# Substitutions in a minibinder against an Acidobacteriota PIN domain protein

## The starting design

The starting design was a 75-residue minibinder with three helices, modelled against a PIN domain-containing protein from Acidobacteriota. All structures and binding outcomes here came from prediction, and none was measured.

Target sequence: MNIYLDACCLNRLTDDQNQPRIREEAAAVERVFKLVRDGTVQWISSDALADEIDRNPDLERKSGNVALLALASEIIEENDQIAHRAKALHKAGYGVFDALHLACAEAARVDVMLTTDDRFVRKASRGDGRPRVAVRNPLFWSQENSP

Starting design: QRRRERRERSEEIIREIAARDDDDLDAWADEVWRRFRDEDRRRGRGRDGGGRISRRVRRVFVLAAEVLRPRRRRQ

The predicted pose of the binder on its target:
Amino acid sequence: MNIYLDACCLNRLTDDQNQPRIREEAAAVERVFKLVRDGTVQWISSDALADEIDRNPDLERKSGNVALLALASEIIEENDQIAHRAKALHKAGYGVFDALHLACAEAARVDVMLTTDDRFVRKASRGDGRPRVAVRNPLFWSQENSP
Amino acid sequence: QRRRERRERSEEIIREIAARDDDDLDAWADEVWRRFRDEDRRRGRGRDGGGRISRRVRRVFVLAAEVLRPRRRRQ
Repeated sequence: MNIYLDACCLNRLTDDQNQPRIREEAAAVERVFKLVRDGTVQWISSDALADEIDRNPDLERKSGNVALLALASEIIEENDQIAHRAKALHKAGYGVFDALHLACAEAARVDVMLTTDDRFVRKASRGDGRPRVAVRNPLFWSQENSP
Repeated sequence: QRRRERRERSEEIIREIAARDDDDLDAWADEVWRRFRDEDRRRGRGRDGGGRISRRVRRVFVLAAEVLRPRRRRQ
């Protein structure tokens, strides 16, 4: 099983843990990485995620996310096909990075894209832009996919 | 391509340190942080990052090490 993660999934691990939902989502993201360790899932990432991480001015958070990125089994390169698809998704109402991430996840043919951005999840579930990959919050996805 | 090369170098650092057969994950996290801080200074940012990383970021480094290392932690 192949998965794609966006930046907010990674950031959840270093976000302030003073809210129950944030703690639950962080625990879910940790469970996802345990599945990566066990070989149950493979994380396919992209230059789009790597570039977004590199833009973070907070060196501590950036360095943590760079360390996590080393766990990806593949980093796909952006190409013209991905860029064209991302533009179409952006016109359909996705943010610039969200559209690029979804286009990358589609090009990689992952089984699911995970994000903690519930607006992104809702937009994809409505079928905006006809996404070819399911977009799920890791909290609910990991509960359904726990052994 | 310059960003790709930087990313690949950072991944090499992480894999080299994670390949060490040692059980001191705190030392591992400190070494990873030191190398990333040194790399950031080399790029001329001049930021004073202080001495120690936050507890939350240390946990992320430990998680990465646990995922990258062989499943046997002690012999």

The binder sat around the target helix running from L59 to L71. Its helix 3 laid V60, F61 and A64 along that helix and reached the target's T14–D16 stretch through R56. Helix 2 met target L59, E60, S63 and V66, while helix 1 extended toward target D47, A50 and E77. Each later design was compared with the baseline, the best design up to that point. All substitutions were in the binder.

## W33N/D40M/V67I

In helix 2, W33 lay against target L59 and E60, and D40 against L59. V67, in helix 3, met target F33, R37 and L71.

With W33N/D40M/V67I, the binder was predicted to bind less readily, and the baseline stayed. The complex could not be placed reliably. Trading a broad indole for a small amide may have uncovered target L59, but the three effects could not be separated.

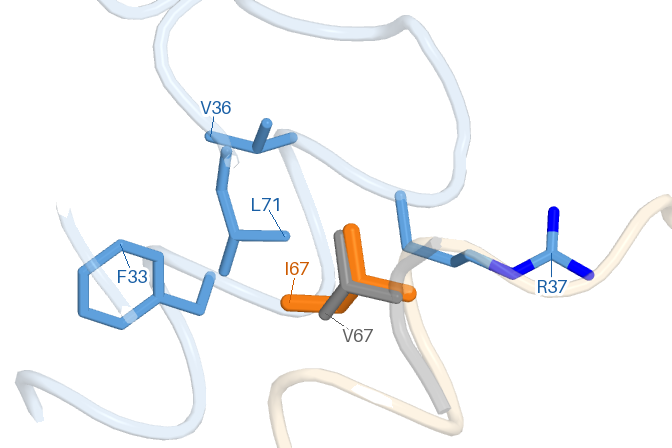
V67I beside target F33, V36, R37 and L71, with the old side chain in gray, the new one in orange and target residues in blue. Each close-up shows one of several predicted models, with close polar atoms joined by dashes; the text follows the consensus of the predictions, so the two can differ.

## F61L

The ring of F61, in helix 3, covered target S63, G64 and A67.

On undergoing F61L, the binder was expected to form its complex less readily, so F61 was kept. No dependable binding geometry emerged. These small target residues leave a shallow surface, which a flat ring probably covers better than a branched leucine.

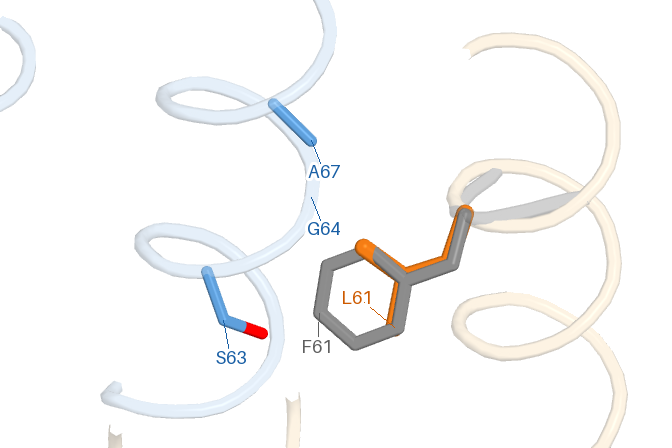
F61L with target S63, G64 and A67.

## R3Q/R45H/R56K

R3 in helix 1 and R45 in the loop sat near the positive charges of target R55 and K62, respectively. R56, in helix 3, rested on target T14, hydrogen-bonded to the D15 backbone and formed a salt bridge with D16.

The substitutions were neutral with respect to predicted affinity and were not adopted. Q3 grazed target D51, D54 and R55, and H45 made no lasting contact. K56 lay against target T14 and bonded to its backbone. Any relief of repulsion may have been offset by lost contacts, including binder I14 with target A70 and binder S54 with the E60 backbone.

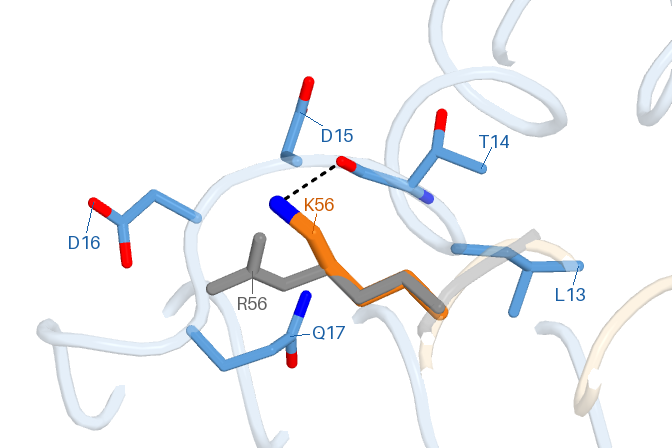
R56K with target L13, T14, D15, D16 and Q17.

## I53P

Binder I53, in the loop before helix 3, only brushed target E60.

Carrying I53P, the binder was predicted to bind more readily and became the baseline. P53 was just as peripheral, but binder R3 and D40 gained salt bridges with target D51 and K62, while F61 lost contact with G64. Proline restricts the backbone, so it may have steadied the approach to helix 3.

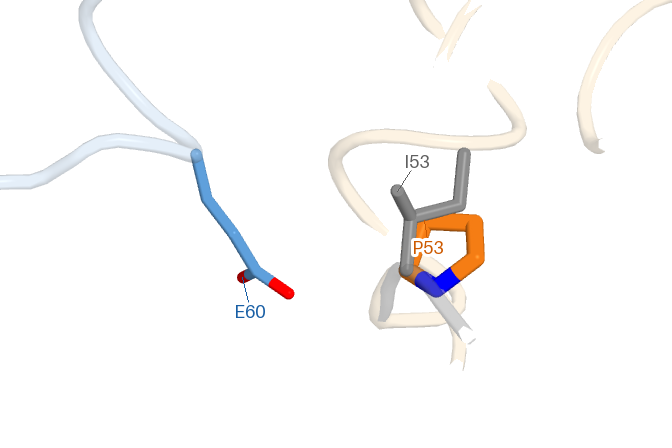
I53P with target E60.

## S10L/I14V/R71M

In helix 1, S10 skimmed target V66 and I14 rested on A67. R71, in helix 3, lay near the similarly charged target R37.

After these substitutions, the complex was expected to form more readily, and all three were carried forward. L10 still only skimmed V66, V14 met target A70 as binder E11 left it, and M71 lightly touched target V36, R37 and L71. Removing a repulsion and adding leucine's helix preference were plausible contributions, though neither was isolated.

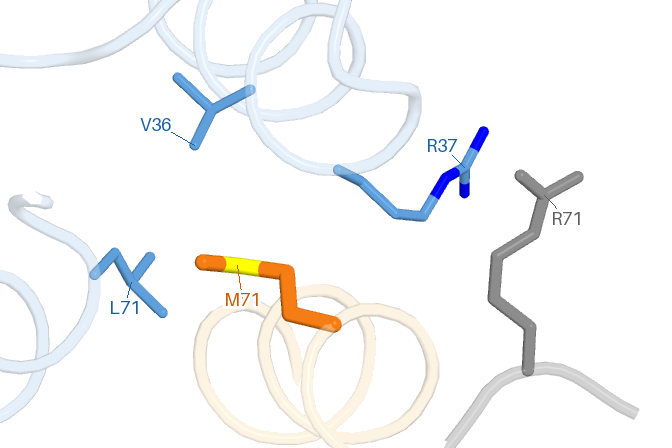
R71M with target V36, R37 and L71, the old binder laid onto the new pose.

## V60L/F61L

V60 fitted among target L13, G64 and L68, next to F61 on S63, G64 and A67.

The V60L/F61L pair greatly reduced predicted affinity and was discarded. The modelled placement was unreliable, as with F61L alone. The larger decline suggested that leucine also crowded the space at position 60, although the baseline had changed between the two designs.

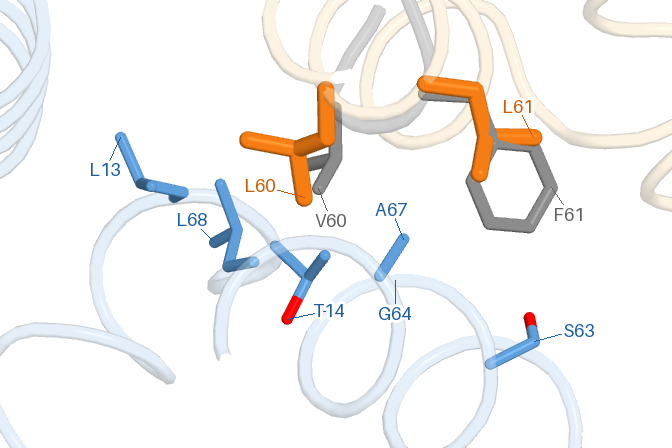
V60L/F61L with target L13, T14, S63, G64, A67 and L68.

## F36L/S54G/V67G

F36, in helix 2, covered target S63 and V66. The loop residue S54 made hydrogen bonds with target E60, one involving backbone, and V67 met target F33, R37 and L71.

With F36L/S54G/V67G, the binder was predicted to bind less readily, leaving the baseline unchanged. L36 kept the same partners, G54 kept only the backbone bond, and G67 scarcely reached R37 and L71. Binder A64 and L68 gained contacts with target L68 and A70, respectively, which apparently did not make up for the smaller side chains.

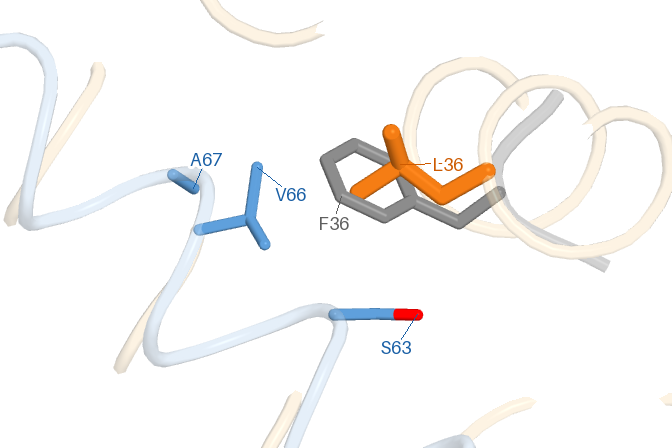
F36L with target S63, V66 and A67.

## R56K/V57P/F61Y

Along helix 3, R56 held target T14–D16, V57 leaned on E60, and F61 covered S63, G64 and A67.

Given these substitutions, the complex was expected to form less readily, and none was kept. K56 had no persistent partner, and P57 shifted to target G64. Y61 hydrogen-bonded to S63 and still met A67, but binder S54 lost its bonds to E60. Proline lacks a backbone NH and may have distorted the start of the helix; the added tyrosine hydroxyl could also have contributed.

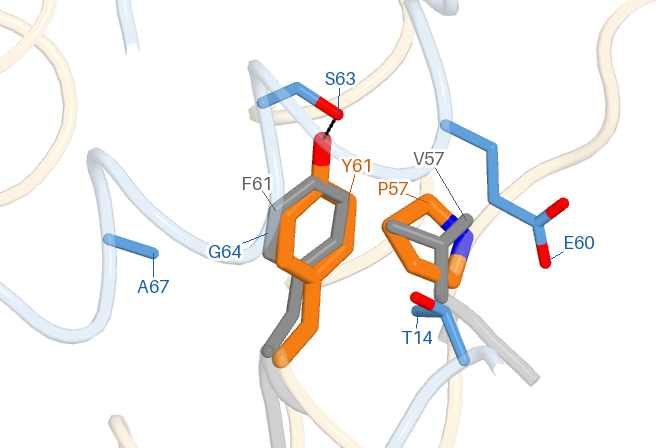
F61Y and V57P with target T14, E60, S63, G64 and A67.

## R56K

R56, which engaged target T14, the D15 backbone and the D16 carboxylate, was now changed alone.

The R56K substitution was neutral with respect to predicted affinity, and the baseline stood. K56 rested on T14 and bonded to its backbone, while binder R3 gained a salt bridge with target D54. The D16 salt bridge thus appeared dispensable when another long, positive side chain could reach the nearby backbone.

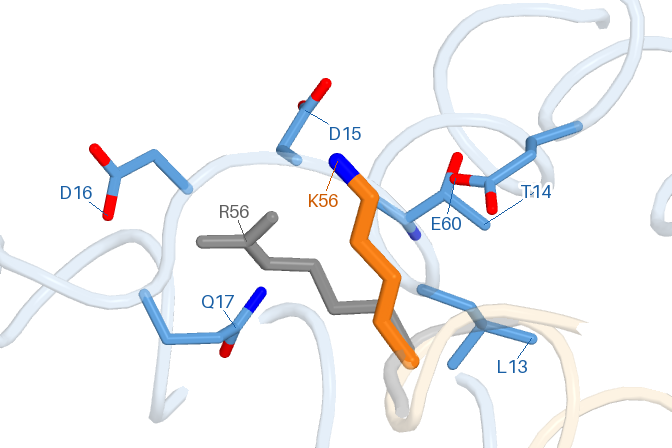
R56K with target L13, T14, D15, D16, Q17 and E60.

## D40F/G49L

D40 touched target L59 and paired with K62. G49, in the loop, had no regular target partner.

Bearing D40F/G49L, the binder was predicted to bind more readily and became the baseline. F40 lay against L59 and K62, and L49 joined it on L59. Binder W33 and R37 left L59, S54 lost its backbone bond to E60, and R7 gained a salt bridge with target D54. Enclosing the target leucine in nonpolar side chains probably outweighed the lost K62 charge pair.

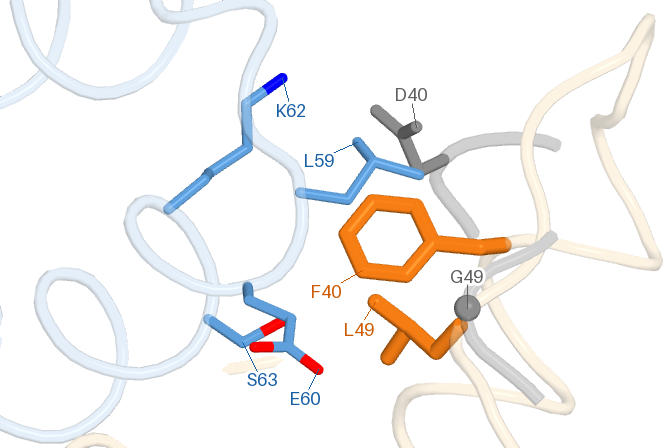
D40F/G49L with target L59, E60, K62 and S63.

## R47G

The loop residue R47 donated a hydrogen bond to the backbone of target P57.

After R47G, the complex was expected to form about as readily, so R47 remained. G47 lost that bond and only glanced off target L59. A hydrogen bond from a loop at the rim competes with water and was probably worth little.

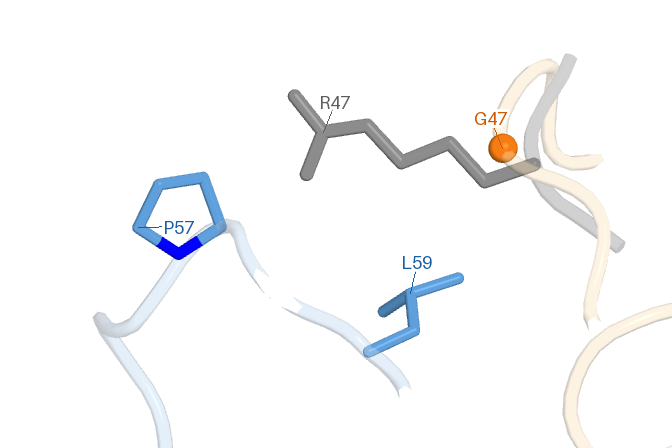
R47G with target P57 and L59.

## V57A/V60I/A64F

In helix 3, V57 met target E60, V60 sat among L13, G64 and L68, and A64 faced A67.

These substitutions sharply reduced predicted affinity and were dropped. No trustworthy arrangement of the complex was obtained. Alanine facing alanine lets helices approach closely, so a phenylalanine at 64 may have forced them apart. Extra bulk at 60 or the trimmed side chain at 57 could also have mattered.

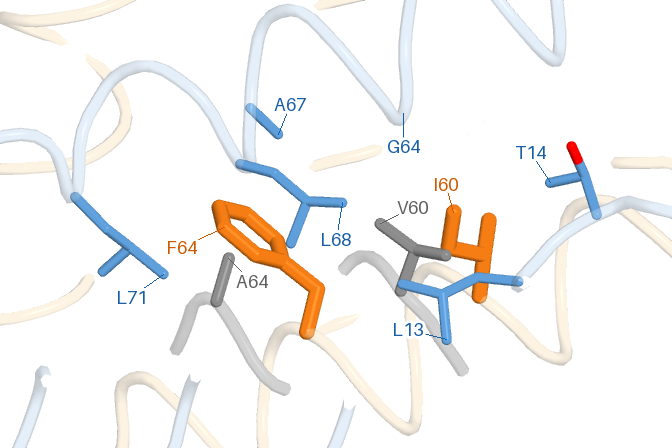
V60I and A64F with target L13, T14, G64, A67, L68 and L71.

## R7M/R45I/V67G

R7, in helix 1, lay along target A50, D54, V66 and L69 and formed a salt bridge with D54. R45 had no stable target contact, and V67 met target F33, R37 and L71.

With R7M/R45I/V67G, the binder was predicted to bind more readily and replaced the baseline. M7 nestled against target A50, I53, D54 and V66, while binder R6 took over the D54 salt bridge. I45 added to the cover on target L59. Binder R3 and W33 gained contacts with target D51 and S63, and V14 left A70. G67 again made little contact, so the new nonpolar packing at 7 and 45 seemed the likelier source of the gain.

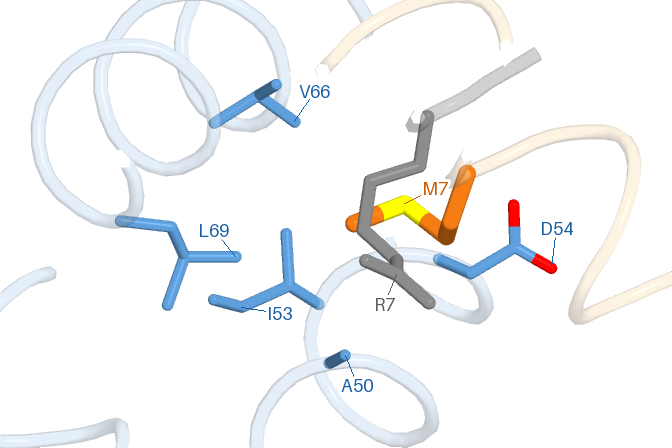
R7M with target A50, I53, D54, V66 and L69.

## L10I/R56N/E66L

L10 now rested on target V66, R56 held T14–D16, and E66, in helix 3, just reached target R37.

On taking these substitutions, the binder was expected to form its complex far less readily, and they were rejected. I10 still met V66, and N56 touched T14 without the former polar bonds. L66 lay against target R37 with a backbone hydrogen bond. Binder F40 and M71 added contacts, whereas M7 lost target I53 and W33 lost S63. The short, neutral asparagine may have been unable to do what arginine or lysine did, but the contacts did not explain so large a decline.

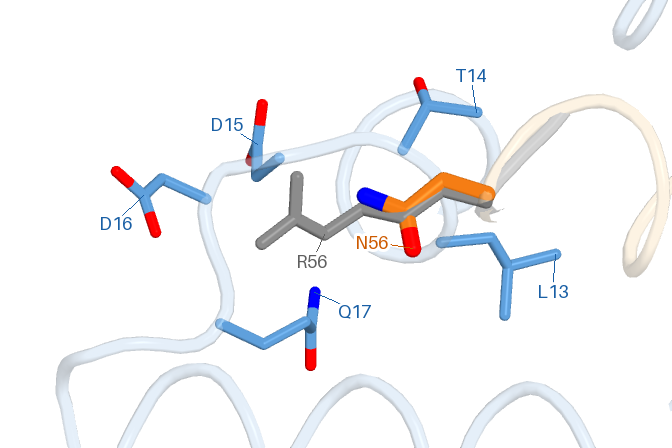
R56N with target L13, T14, D15, D16 and Q17.

## V32L/G50P/R56K

Neither V32 in helix 2 nor G50 in the loop contacted the target consistently. R56 still engaged T14–D16.

The V32L/G50P/R56K combination enhanced predicted affinity and became the baseline. L32 grazed target A67, P50 grazed E60, and K56 rested on T14 while bonding to the backbones of T14 and D15. Binder S54 lost a backbone bond to E60, and L63 lost target L68. Since R56K alone had been neutral on an earlier baseline, a stiffer loop or better packing around L32 may have been responsible.

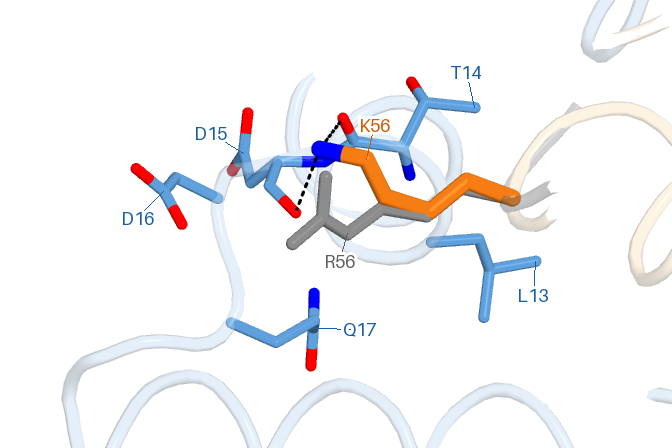
R56K with target L13, T14, D15, D16 and Q17.

## E11L/D48S/R69Q

E11, in helix 1, made slight contact with target V66 and L69. D48 in the loop and R69 in helix 3 had no steady partners.

Carrying E11L/D48S/R69Q, the binder was predicted to bind about as before, and the substitutions were not retained. L11 settled against target V66, L69 and A70, while S48 and Q69 stayed unengaged. Binder V14 and L63 regained target A70 and L68, but E66 lost a salt bridge with target R37, which may have cancelled the added packing.

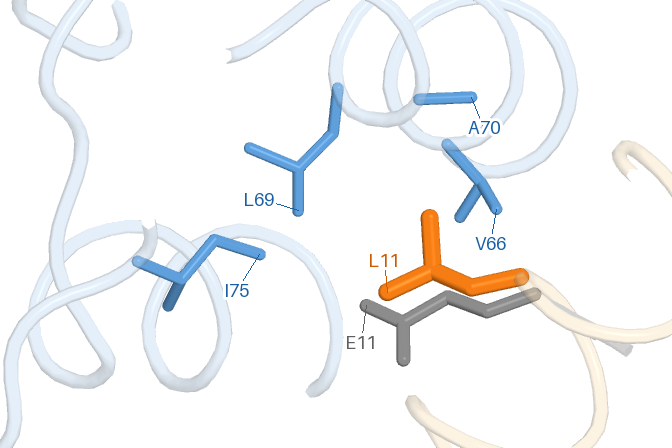
E11L with target V66, L69, A70 and I75.

## The final design

The best design was the baseline reached with V32L/G50P/R56K. It also carried I53P, S10L/I14V/R71M, D40F/G49L and R7M/R45I/V67G. It was predicted to bind far better than the start, with a confidently modelled interface.

Final design: QRRRERMERLEEIVREIAARDDDDLDAWADELWRRFRDEFRRRGIGRDLPGRPSRKVRRVFVLAAEGLRPMRRRQ

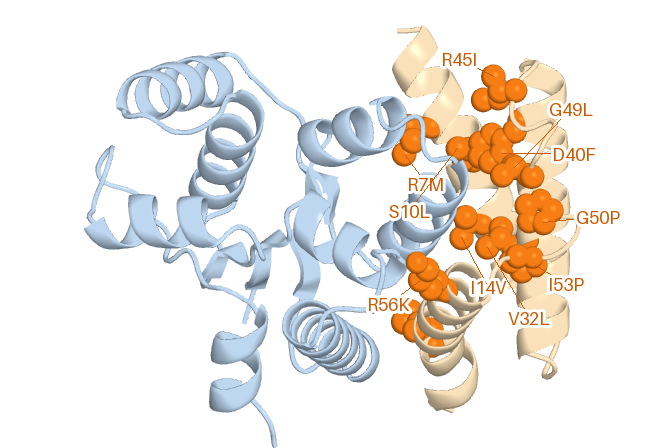
The whole final complex, with the target in pale blue, the binder in pale orange and side chains that differ from the start as orange spheres.

## What this target wants from a binder

The predictions favored a close fit of binder helix 3 against target G64, A67 and L68, with phenylalanine at 61, valine at 60 and alanine at 64. Leucine at 61 was unfavorable even alone. Designs with more bulk at 60 or 64, or proline at 57, also fared worse, though always alongside other substitutions.

Around that core, the models favored nonpolar cover: F40, I45 and L49 on target L59, and M7, L10 and V14 around target V66. Binder W33 and F36 stayed aromatic beside target S63, and designs that shrank either were predicted to bind less well. Proline suited loop position 53 and was compatible with a gain at 50.

At the edges, the predictions favored a long, positive side chain at 56 for the target's T14–D15 backbone, with arginine and lysine both serving. Binder R4, R6, R59 and E66 paired with target D47, D54, E30 and R37, respectively. Individual rim bonds often proved expendable, so the modelled preference was to preserve the central fit first and then extend the nonpolar packing around it.